# Shaping a nanobody against a TetR family regulator

The surface covered by this nanobody was mostly helical, with nonpolar side chains bordered by charged residues and by loops, including a stretch near the C-terminus. It belonged to a TetR family transcriptional regulator from Streptomycetaceae. All structures and binding outcomes described here were computed, and none was measured.

Target sequence: MQDRAGTTRAQILAAAAQLFDERGYAGTSISDITERSGHTSGAIYFHFTGKENLARAVVQAHFAAWPPLVAGCAGRFAAPLEELVGLSFAVARAFRDDALVRGGARLWAERLPAVDPFPTPFVGWIETVEALLIQARGHGDLSPSVDPPKAARAIIMAFFGLHSVSEAFDGRAHIEEDLTGLWRLLLPTLQVRPAAEAALSRVRIVLGTEAETETETEAQAQAGTDTDTETDAEREPGAESKQSWPQARSTRMQPSR

Starting nanobody: AVQLQASGGGFVQPGGSLRLSCAASGFSSLLILDGWFRQAPGKEREFVSSINPVLGSTNYADSVKGRFTISRDNSKNTVYLQMNSLRAEDTATYYCAKGFAFPWFDYFAYWGQGTQVTVSS

Computed backbone of the complex, before any changes:
């Protein structure tokens, strides 16, 4: 019973995420979701109470995808620039392969009441990249001609442009090839001693291993297992069960204070 | 894997001071936030303070502003919480954590085992 109810809920959530990604919140009806999911409107209301709660669940699934994605990169690269490159590929794969990631991003970008009050996304992204570039300088890897705040903004603008164009062309089917090309242009200007192919090769080796590990971890998490939180004292999306809801961004950091 | 070791807890009288330390091993450039949380018996874990030592920004819960100071020694990979003017309500297990600054929220992924702070006459 629980397995079937969980399977039904997951199918409804995935169908809704696909439709929200394709058509937006206002452009998606419960009827559309019944047709896409193969489940009745009664099942949808039973699991989610309504369209707004379903949209909230899609956004929550989007946010829940980030901790394991970043954890899969953390500590696996010796150089901060390689962590940045690796993270960019992990993000690209998540957006290409996961309708919950795309649908949640679409809903969040539409600023629905269910997902407000999250701030504009670019500031947090730019701060993350800037911090990685500053750490790369401390590591001895960043060209002295690079200005971390300006480079971080440029990198984020380039990433959003790449994602937008790749989505429009073929649903991000070739985004890793496009991203590789982007890094071949950017890495030589960032690195104190240009070695873009070596960096990309190391990232591919680790992410190939990470992709296999991520697949095994996802399978284990679906089975309710050890690398995740699930049933026992710790499985789950579990990290958030040990902390309060993450701190609202608006009070989170005092830049420059 | 990232490992966090919190220390420095103890018994102190109201108005006193303690300095907590959290040493980390297994580090990643993506884990740009250091944080302190606390949990009193029977209560939910609550945020105390965070620092982004790379960008220099700090954040404090209202209940501790002006009394607590978070800092970091990058050479020792250690974060500190200086707690002054301690009160009975500061009694809790204090946990250090490392996390990420996502575009929408801060997320603390790795946690220490905690150190007990007891403020009592």

Residues are numbered sequentially along each chain, without an antibody numbering scheme. All three of the binder's recognition loops met the target at the start. In CDR1, Ser28, Ser29 and Leu30 hydrogen-bonded to target Glu83. In CDR2, Val54 lay against target Ala131, Ile134 and Gln135. CDR3 laid aromatic rings on target Phe63, Trp66, Pro67 and Val70, and its Asp106 paired with target Arg249.

Each trial made substitutions in the best binder so far, called the reference, and was judged against it.

## Trial 1

Glutamate in place of Ser29 in CDR1, with phenylalanine in place of Thr58 in CDR2, was predicted to destabilize binding. Ser29 had rested on target Pro80, its backbone bonded to Glu83 and Gln135, whereas Thr58 had no lasting contact. The variant could not be placed reliably. Repulsion between the new glutamate and target Glu83 was a plausible cause, though neither substitution was tested alone.

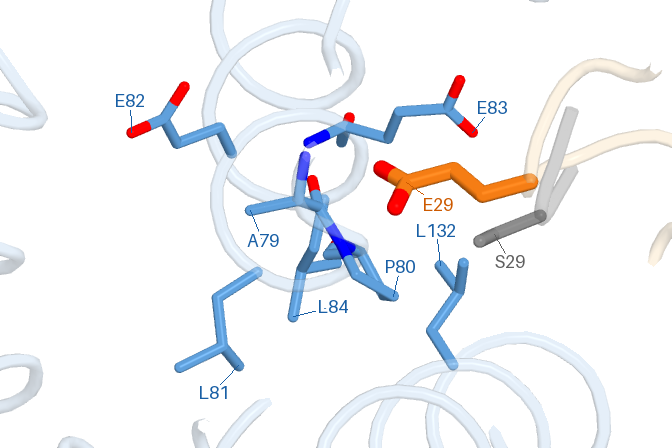
Glutamate in place of Ser29, overlaid on the earlier pose near target Pro80 and Glu83, with the old side chain gray, the new one orange and target residues blue. In every panel, a dashed line is a polar contact in that particular model; some don't hold up in repeat predictions, and the text doesn't count them.

## Trial 2

With leucine in place of Val54 in CDR2, plus leucine in place of Asp106 and valine in place of Phe108 in CDR3, the binder was predicted to perform worse than the reference. No dependable pose emerged. Leucine could not replace the aspartate's salt bridge to target Arg249, which may have mattered, but Val54's packing and Phe108's light touch on target Gln243 were also at stake.

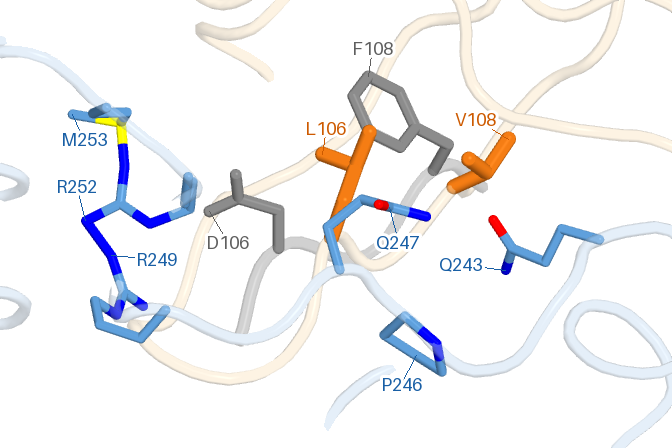
Leucine in place of Asp106 and valine in place of Phe108, overlaid on the earlier pose near target Gln243 and Arg249.

## Trial 3

For threonine in place of both Ser57 and Asn59 in CDR2, the predicted outcome was essentially no change in affinity. Position 57 gave up a faint contact with target Met253 and Gln254, and position 59 gained one with Ser250. These peripheral sites seemed to tolerate small polar replacements, although the pose shifted and binder Leu30 lost its backbone bond to target Glu83. The reference stayed.

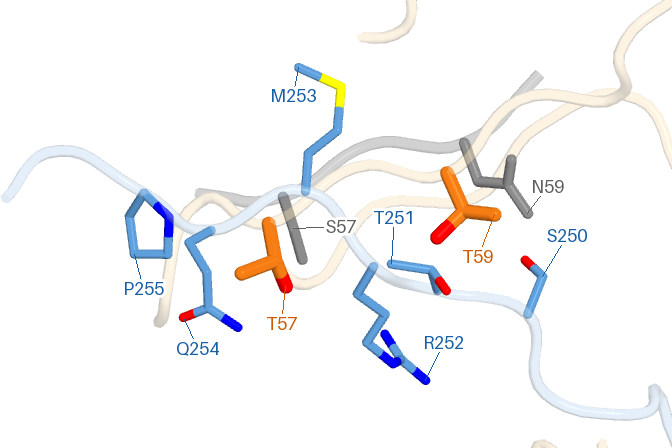
Threonine in place of Ser57 and Asn59, near target Ser250, Met253 and Gln254.

## Trial 4

The variant with phenylalanine in place of Trp104 and glycine in place of Phe105, both in CDR3, kept about the same predicted affinity. The smaller ring at 104 still met target Phe63 and Trp108, trading Phe118 for Pro119, so it probably filled a similar role. Phe105's marginal contacts disappeared, as did the salt bridge from binder Asp106. Neither substitution was adopted.

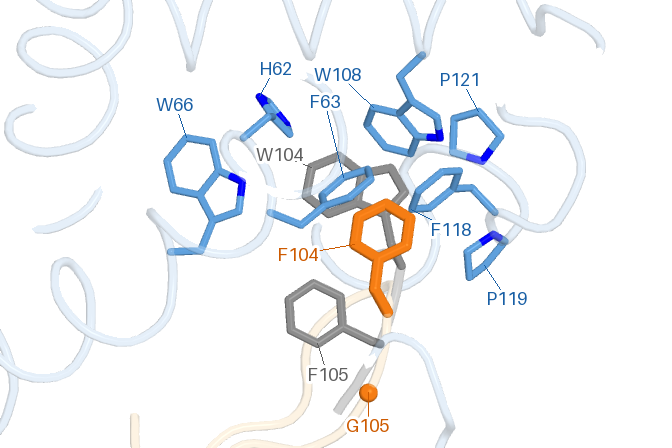
Phenylalanine in place of Trp104 and glycine in place of Phe105, near target Phe63, Trp108 and Pro119.

## Trial 5

Glycine in place of Trp104, on its own, was computed to be favorable for binding. The tryptophan had pressed against target Phe63, Trp108 and Phe118, while glycine only grazed Pro119 and Gly124. However, the pose shifted, bringing binder Phe100 onto target Pro67 and binder Phe102 onto target Trp125. A bulky residue can make contacts while keeping its neighbors from better ones, and that may have happened here. This variant became the reference.

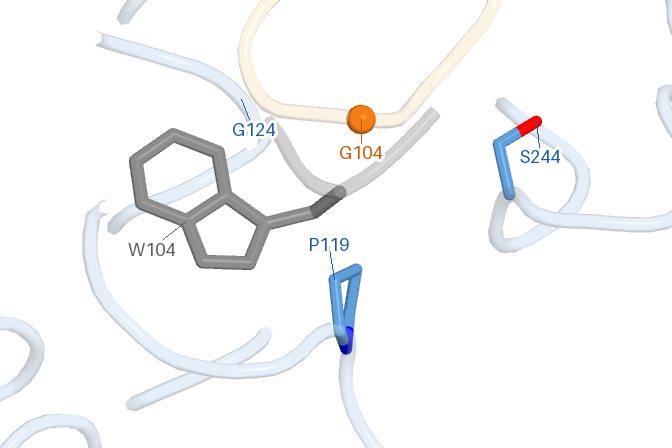
Glycine in place of Trp104 near target Pro119 and Gly124, with the old binder overlaid on the new pose.

## Trial 6

Leucine in place of Ala101 in CDR3 gave a binder expected to be on par with the reference. Both residues hydrogen-bonded to target Thr128 through the backbone, which may explain why the side chain mattered little. The pose moved and binder Phe105 left target Pro246. Alanine was retained.

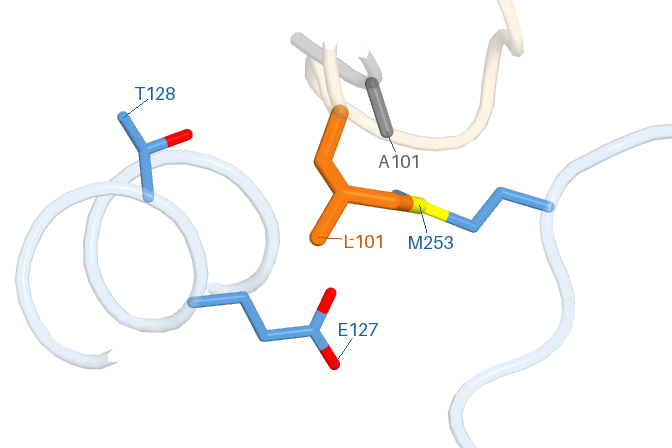
Leucine in place of Ala101, near target Glu127, Thr128 and Met253.

## Trial 7

Threonine in place of Leu30 in CDR1, with leucine in place of both Gly104 and Tyr110 in CDR3, was modelled as destabilizing for binding. Leu30 had nestled among target Val70, Cys73, Glu83 and Leu132, a largely nonpolar site that a shorter, polar threonine would probably fill poorly. Bulk also returned to position 104, while Tyr110 had only skimmed the target. With no trustworthy pose, the causes remained unresolved.

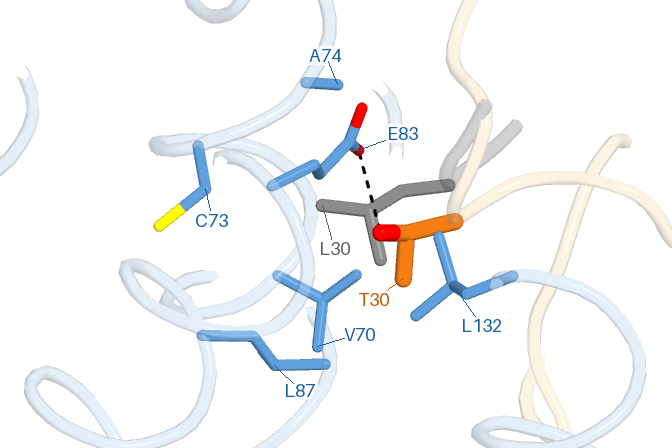
Threonine in place of Leu30, among target Val70, Cys73, Glu83 and Leu132.

## Trial 8

With asparagine in place of both Ser28 and Ser29, and valine in place of Phe108, the binder performed worse than the reference in the prediction. The serines had hydrogen-bonded to target Gly75, Glu83 and Gln135. In the variant's different pose, Asn29 simply leaned on target Ala74, and neither Asn28 nor Val108 held a contact. The longer amides may not have fitted the close polar network around CDR1.

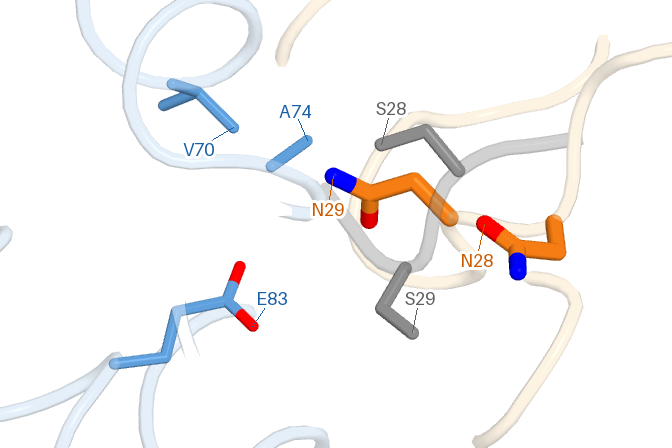
Asparagine in place of Ser28 and Ser29 near target Ala74 and Glu83, with the old binder overlaid on the new pose.

## Trial 9

For methionine in place of Tyr107 and leucine in place of Tyr110, both in CDR3, the prediction was no appreciable change in affinity. The flexible methionine reached target Phe63 and Trp66 as well as Pro67, and binder Phe100 and Ala109 gained packing. Leu110 had no steady partner, and binder Ser28 lost its bond to target Gly75. Gains and losses may have cancelled, and the reference stood.

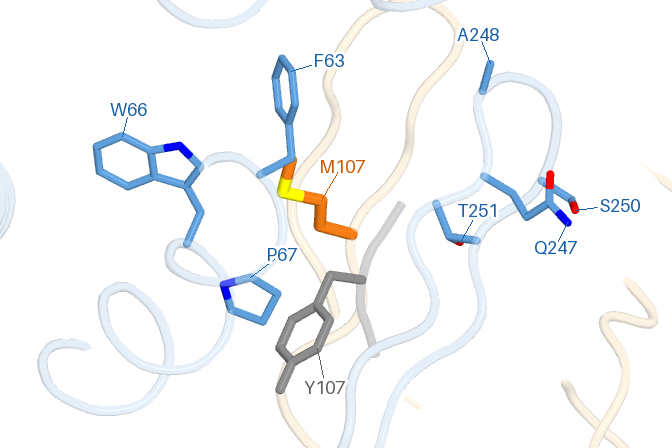
Methionine in place of Tyr107, beside target Phe63, Trp66 and Pro67.

## Trial 10

Tryptophan in place of Leu31 in CDR1, leucine in place of Phe105 and methionine in place of Tyr107 were together predicted to be favorable. Where Leu31 had met only target Ala74, the broad indole also covered Pro67, Val70 and Ala71. Met107 lay on target Phe63 and Trp66, while Leu105 gave up the phenylalanine's packing. Binder Phe100 reached target Leu87, and binder Ser28 lost its bond to target Glu83.

The wider nonpolar coverage by Trp31 was an appealing explanation, but no variant isolated it. All three substitutions entered the reference.

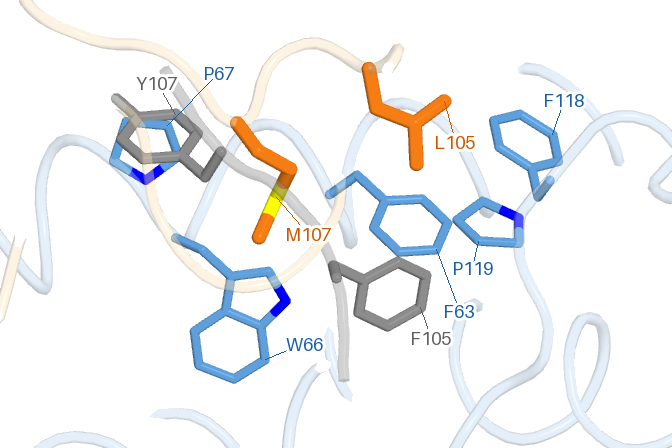
Methionine in place of Tyr107 and leucine in place of Phe105 near target Phe63, Trp66 and Pro119, with the old binder overlaid on the new pose.

## Trial 11

Threonine in place of Asn52, with phenylalanine in place of both Ser57 and Leu105, gave a binder expected to be far poorer than the reference. The two CDR2 residues had brushed target Glu127, Leu105 had no stable contact, and the variant found no convincing pose. These sparse contacts did not explain so large a loss, particularly as earlier references had carried Phe105.

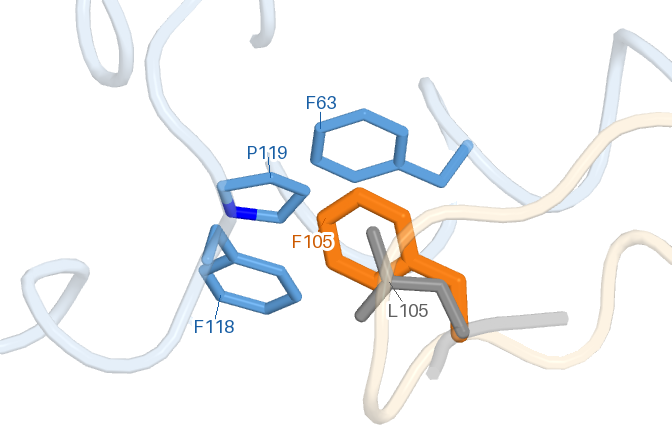
Phenylalanine in place of Leu105, overlaid on the earlier pose near target Phe63, Phe118 and Pro119.

## Trial 12

Glycine in place of Pro103 and tyrosine in place of Met107 were predicted to stabilize binding. The binder took a different pose, in which Gly103 made a backbone hydrogen bond to target Thr128 that proline had not. The restored Tyr107 bonded to the backbone of target Phe63 and lay against Trp66 and Pro67. Releasing proline's constraint may have let CDR3 settle, although the tyrosine could equally have contributed. Both were carried forward.

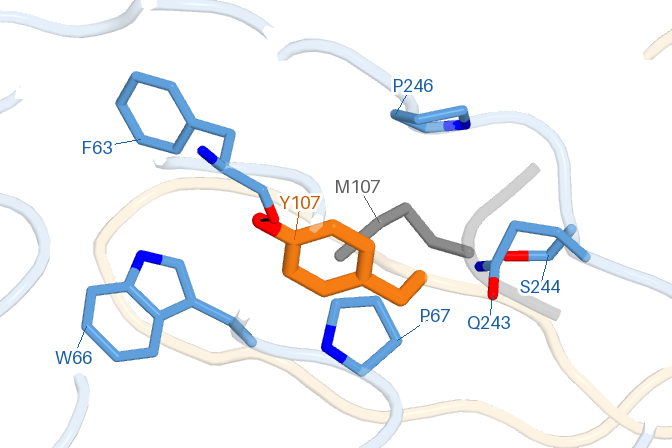
Tyrosine in place of Met107 near target Phe63, Trp66 and Pro67, with the old binder overlaid on the new pose.

## Trial 13

With glutamate in place of Ser57 and tyrosine in place of both Ala101 and Leu105, the binder was computed to perform worse than the reference. Glu57 formed a salt bridge with target Arg252, Tyr101 bonded to target Glu127, and Tyr105 kept target Phe63 and Phe118 but not Pro119. Meanwhile, binder Phe102 and Phe108 came away from target Leu69 and Gln247, respectively. New polar contacts must repay the cost of shedding water, and these perhaps could not offset the lost packing as well.

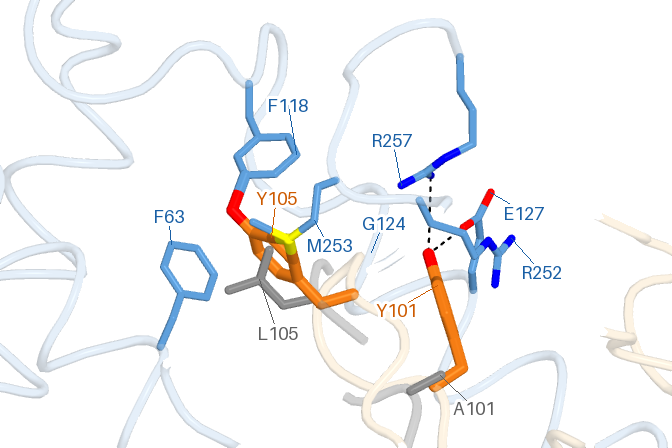
Tyrosine in place of Leu105 and Ala101, near target Phe63, Phe118, Glu127 and Arg252.

## Trial 14

For methionine in place of Phe102 and tryptophan in place of Ala109, both in CDR3, the predicted outcome was a large loss of affinity. Phe102 had occupied a site formed by target Trp66, Leu69, Val70, Leu87, Val91, Trp125 and Thr128. Methionine no longer reached Leu69, Val91 or Thr128, suggesting that the site preferred a broad, rigid ring. Trp109 found new packing on target Pro67, Pro68 and Ala71 but may also have displaced the binder, whose Ser29 and Gly103 lost hydrogen bonds.

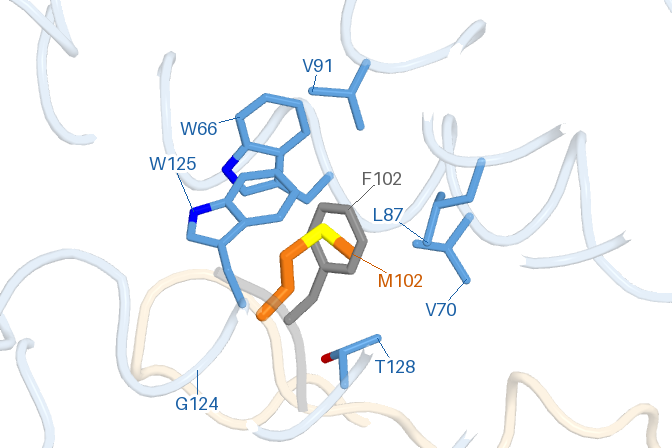
Methionine in place of Phe102, among target Trp66, Val70, Leu87, Val91 and Trp125.

## Trial 15

The variant with tyrosine in place of Gly103 and valine in place of Gly104 lost predicted affinity. Tyr103 made extensive contacts, including target His62, Phe63 and Trp125, and Val104 met target Pro119. Yet the glycines' backbone bonds to target Thr128 and Arg249 were gone, and binder Phe102 withdrew from target Leu69 and Val91. Added bulk in this turn seemed to compromise the fit of the surrounding loop.

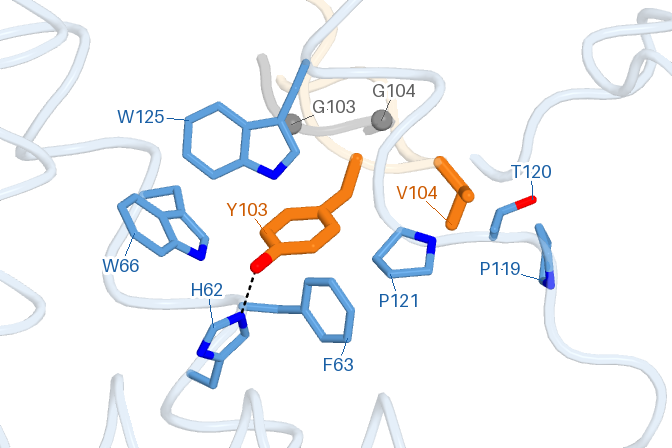
Tyrosine in place of Gly103 and valine in place of Gly104, near target His62, Phe63, Pro119 and Trp125.

## Trial 16

Threonine in place of Pro53 in CDR2, with glycine in place of Leu105, was modelled as favorable for binding. Position 53 held no contact before or after. Leu105's packing on target Phe63, Phe118 and Pro119 gave way to glancing contacts. As the pose shifted, binder Leu30, Trp31 and Ile32 gained target Leu132, Ala74 and Ala131, respectively, while binder Leu55 and Phe102 lost some packing. The benefit was probably indirect and could have come from either substitution. Both joined the reference.

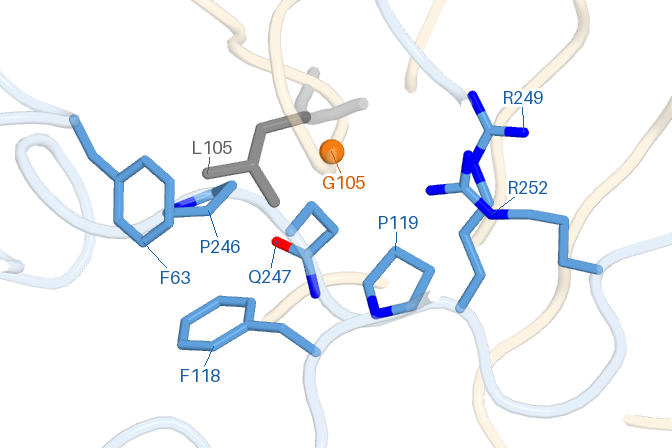
Glycine in place of Leu105, near target Phe63, Phe118, Pro119 and Pro246.

## Trial 17

Glutamate in place of Leu30 and proline in place of Gly105 gave a binder expected to be far poorer than the reference. It could not be positioned with confidence. Glutamate would have put a negative charge among target Val70, Cys73, Ala74 and Leu132, next to the acidic Glu83, while proline would have restricted the CDR3 backbone. Either could account for the loss.

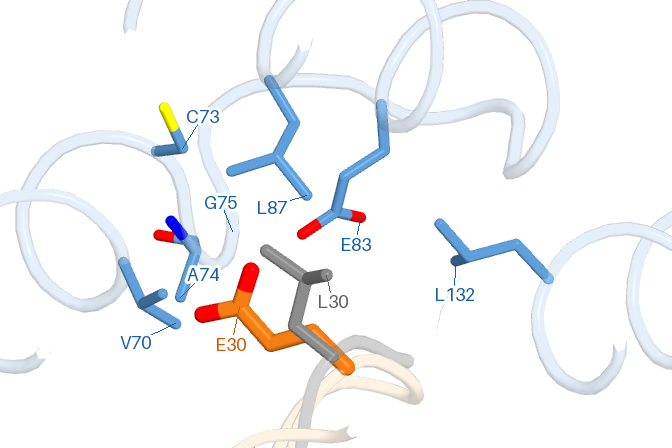
Glutamate in place of Leu30, overlaid on the earlier pose among target Val70, Cys73, Glu83 and Leu132.

## The final design

The best design was the variant from trial 16, predicted to bind far better than the start and modelled with a confident interface. It carried tryptophan in place of Leu31, threonine in place of Pro53, and glycine in place of each of Pro103, Trp104 and Phe105.

Final nanobody: AVQLQASGGGFVQPGGSLRLSCAASGFSSLWILDGWFRQAPGKEREFVSSINTVLGSTNYADSVKGRFTISRDNSKNTVYLQMNSLRAEDTATYYCAKGFAFGGGDYFAYWGQGTQVTVSS

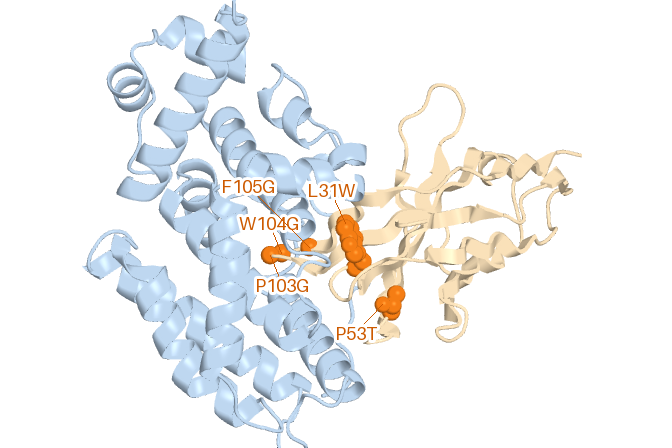
The whole final complex, with the target pale blue, the binder pale orange and side chains that differ from the start as orange spheres.

## What the target wanted from a binder

The predictions favored two hydrophobic anchors: leucine at binder position 30, against target Val70, Cys73 and Leu132, and phenylalanine at 102, among target Trp66, Leu87, Val91 and Trp125. Aromatic residues at binder positions 31, 100 and 107 covered the target helix from Phe63 to Ala74, while the aliphatic Ile32 and Val54 of the binder met target Ala131.

Polar contacts framed this core. Small serines at binder positions 28 and 29 bonded to target Gly75, Glu83 and Gln135, and binder Asp106 paired with target Arg249 and Arg252 despite the nearby Glu127. At binder positions 103 to 105, the predictions favored glycines, apparently because a compact, flexible turn helped the rest of the interface settle.

They disfavored variants with polar or charged residues at 30, larger residues at 28 and 29, no ring at 102, no acid at 106, or renewed bulk or rigidity in the glycine turn. Each of those changes came with other substitutions, so these cautions remained inferences. Above all, the predictions favored keeping the anchors seated over collecting extra contacts elsewhere.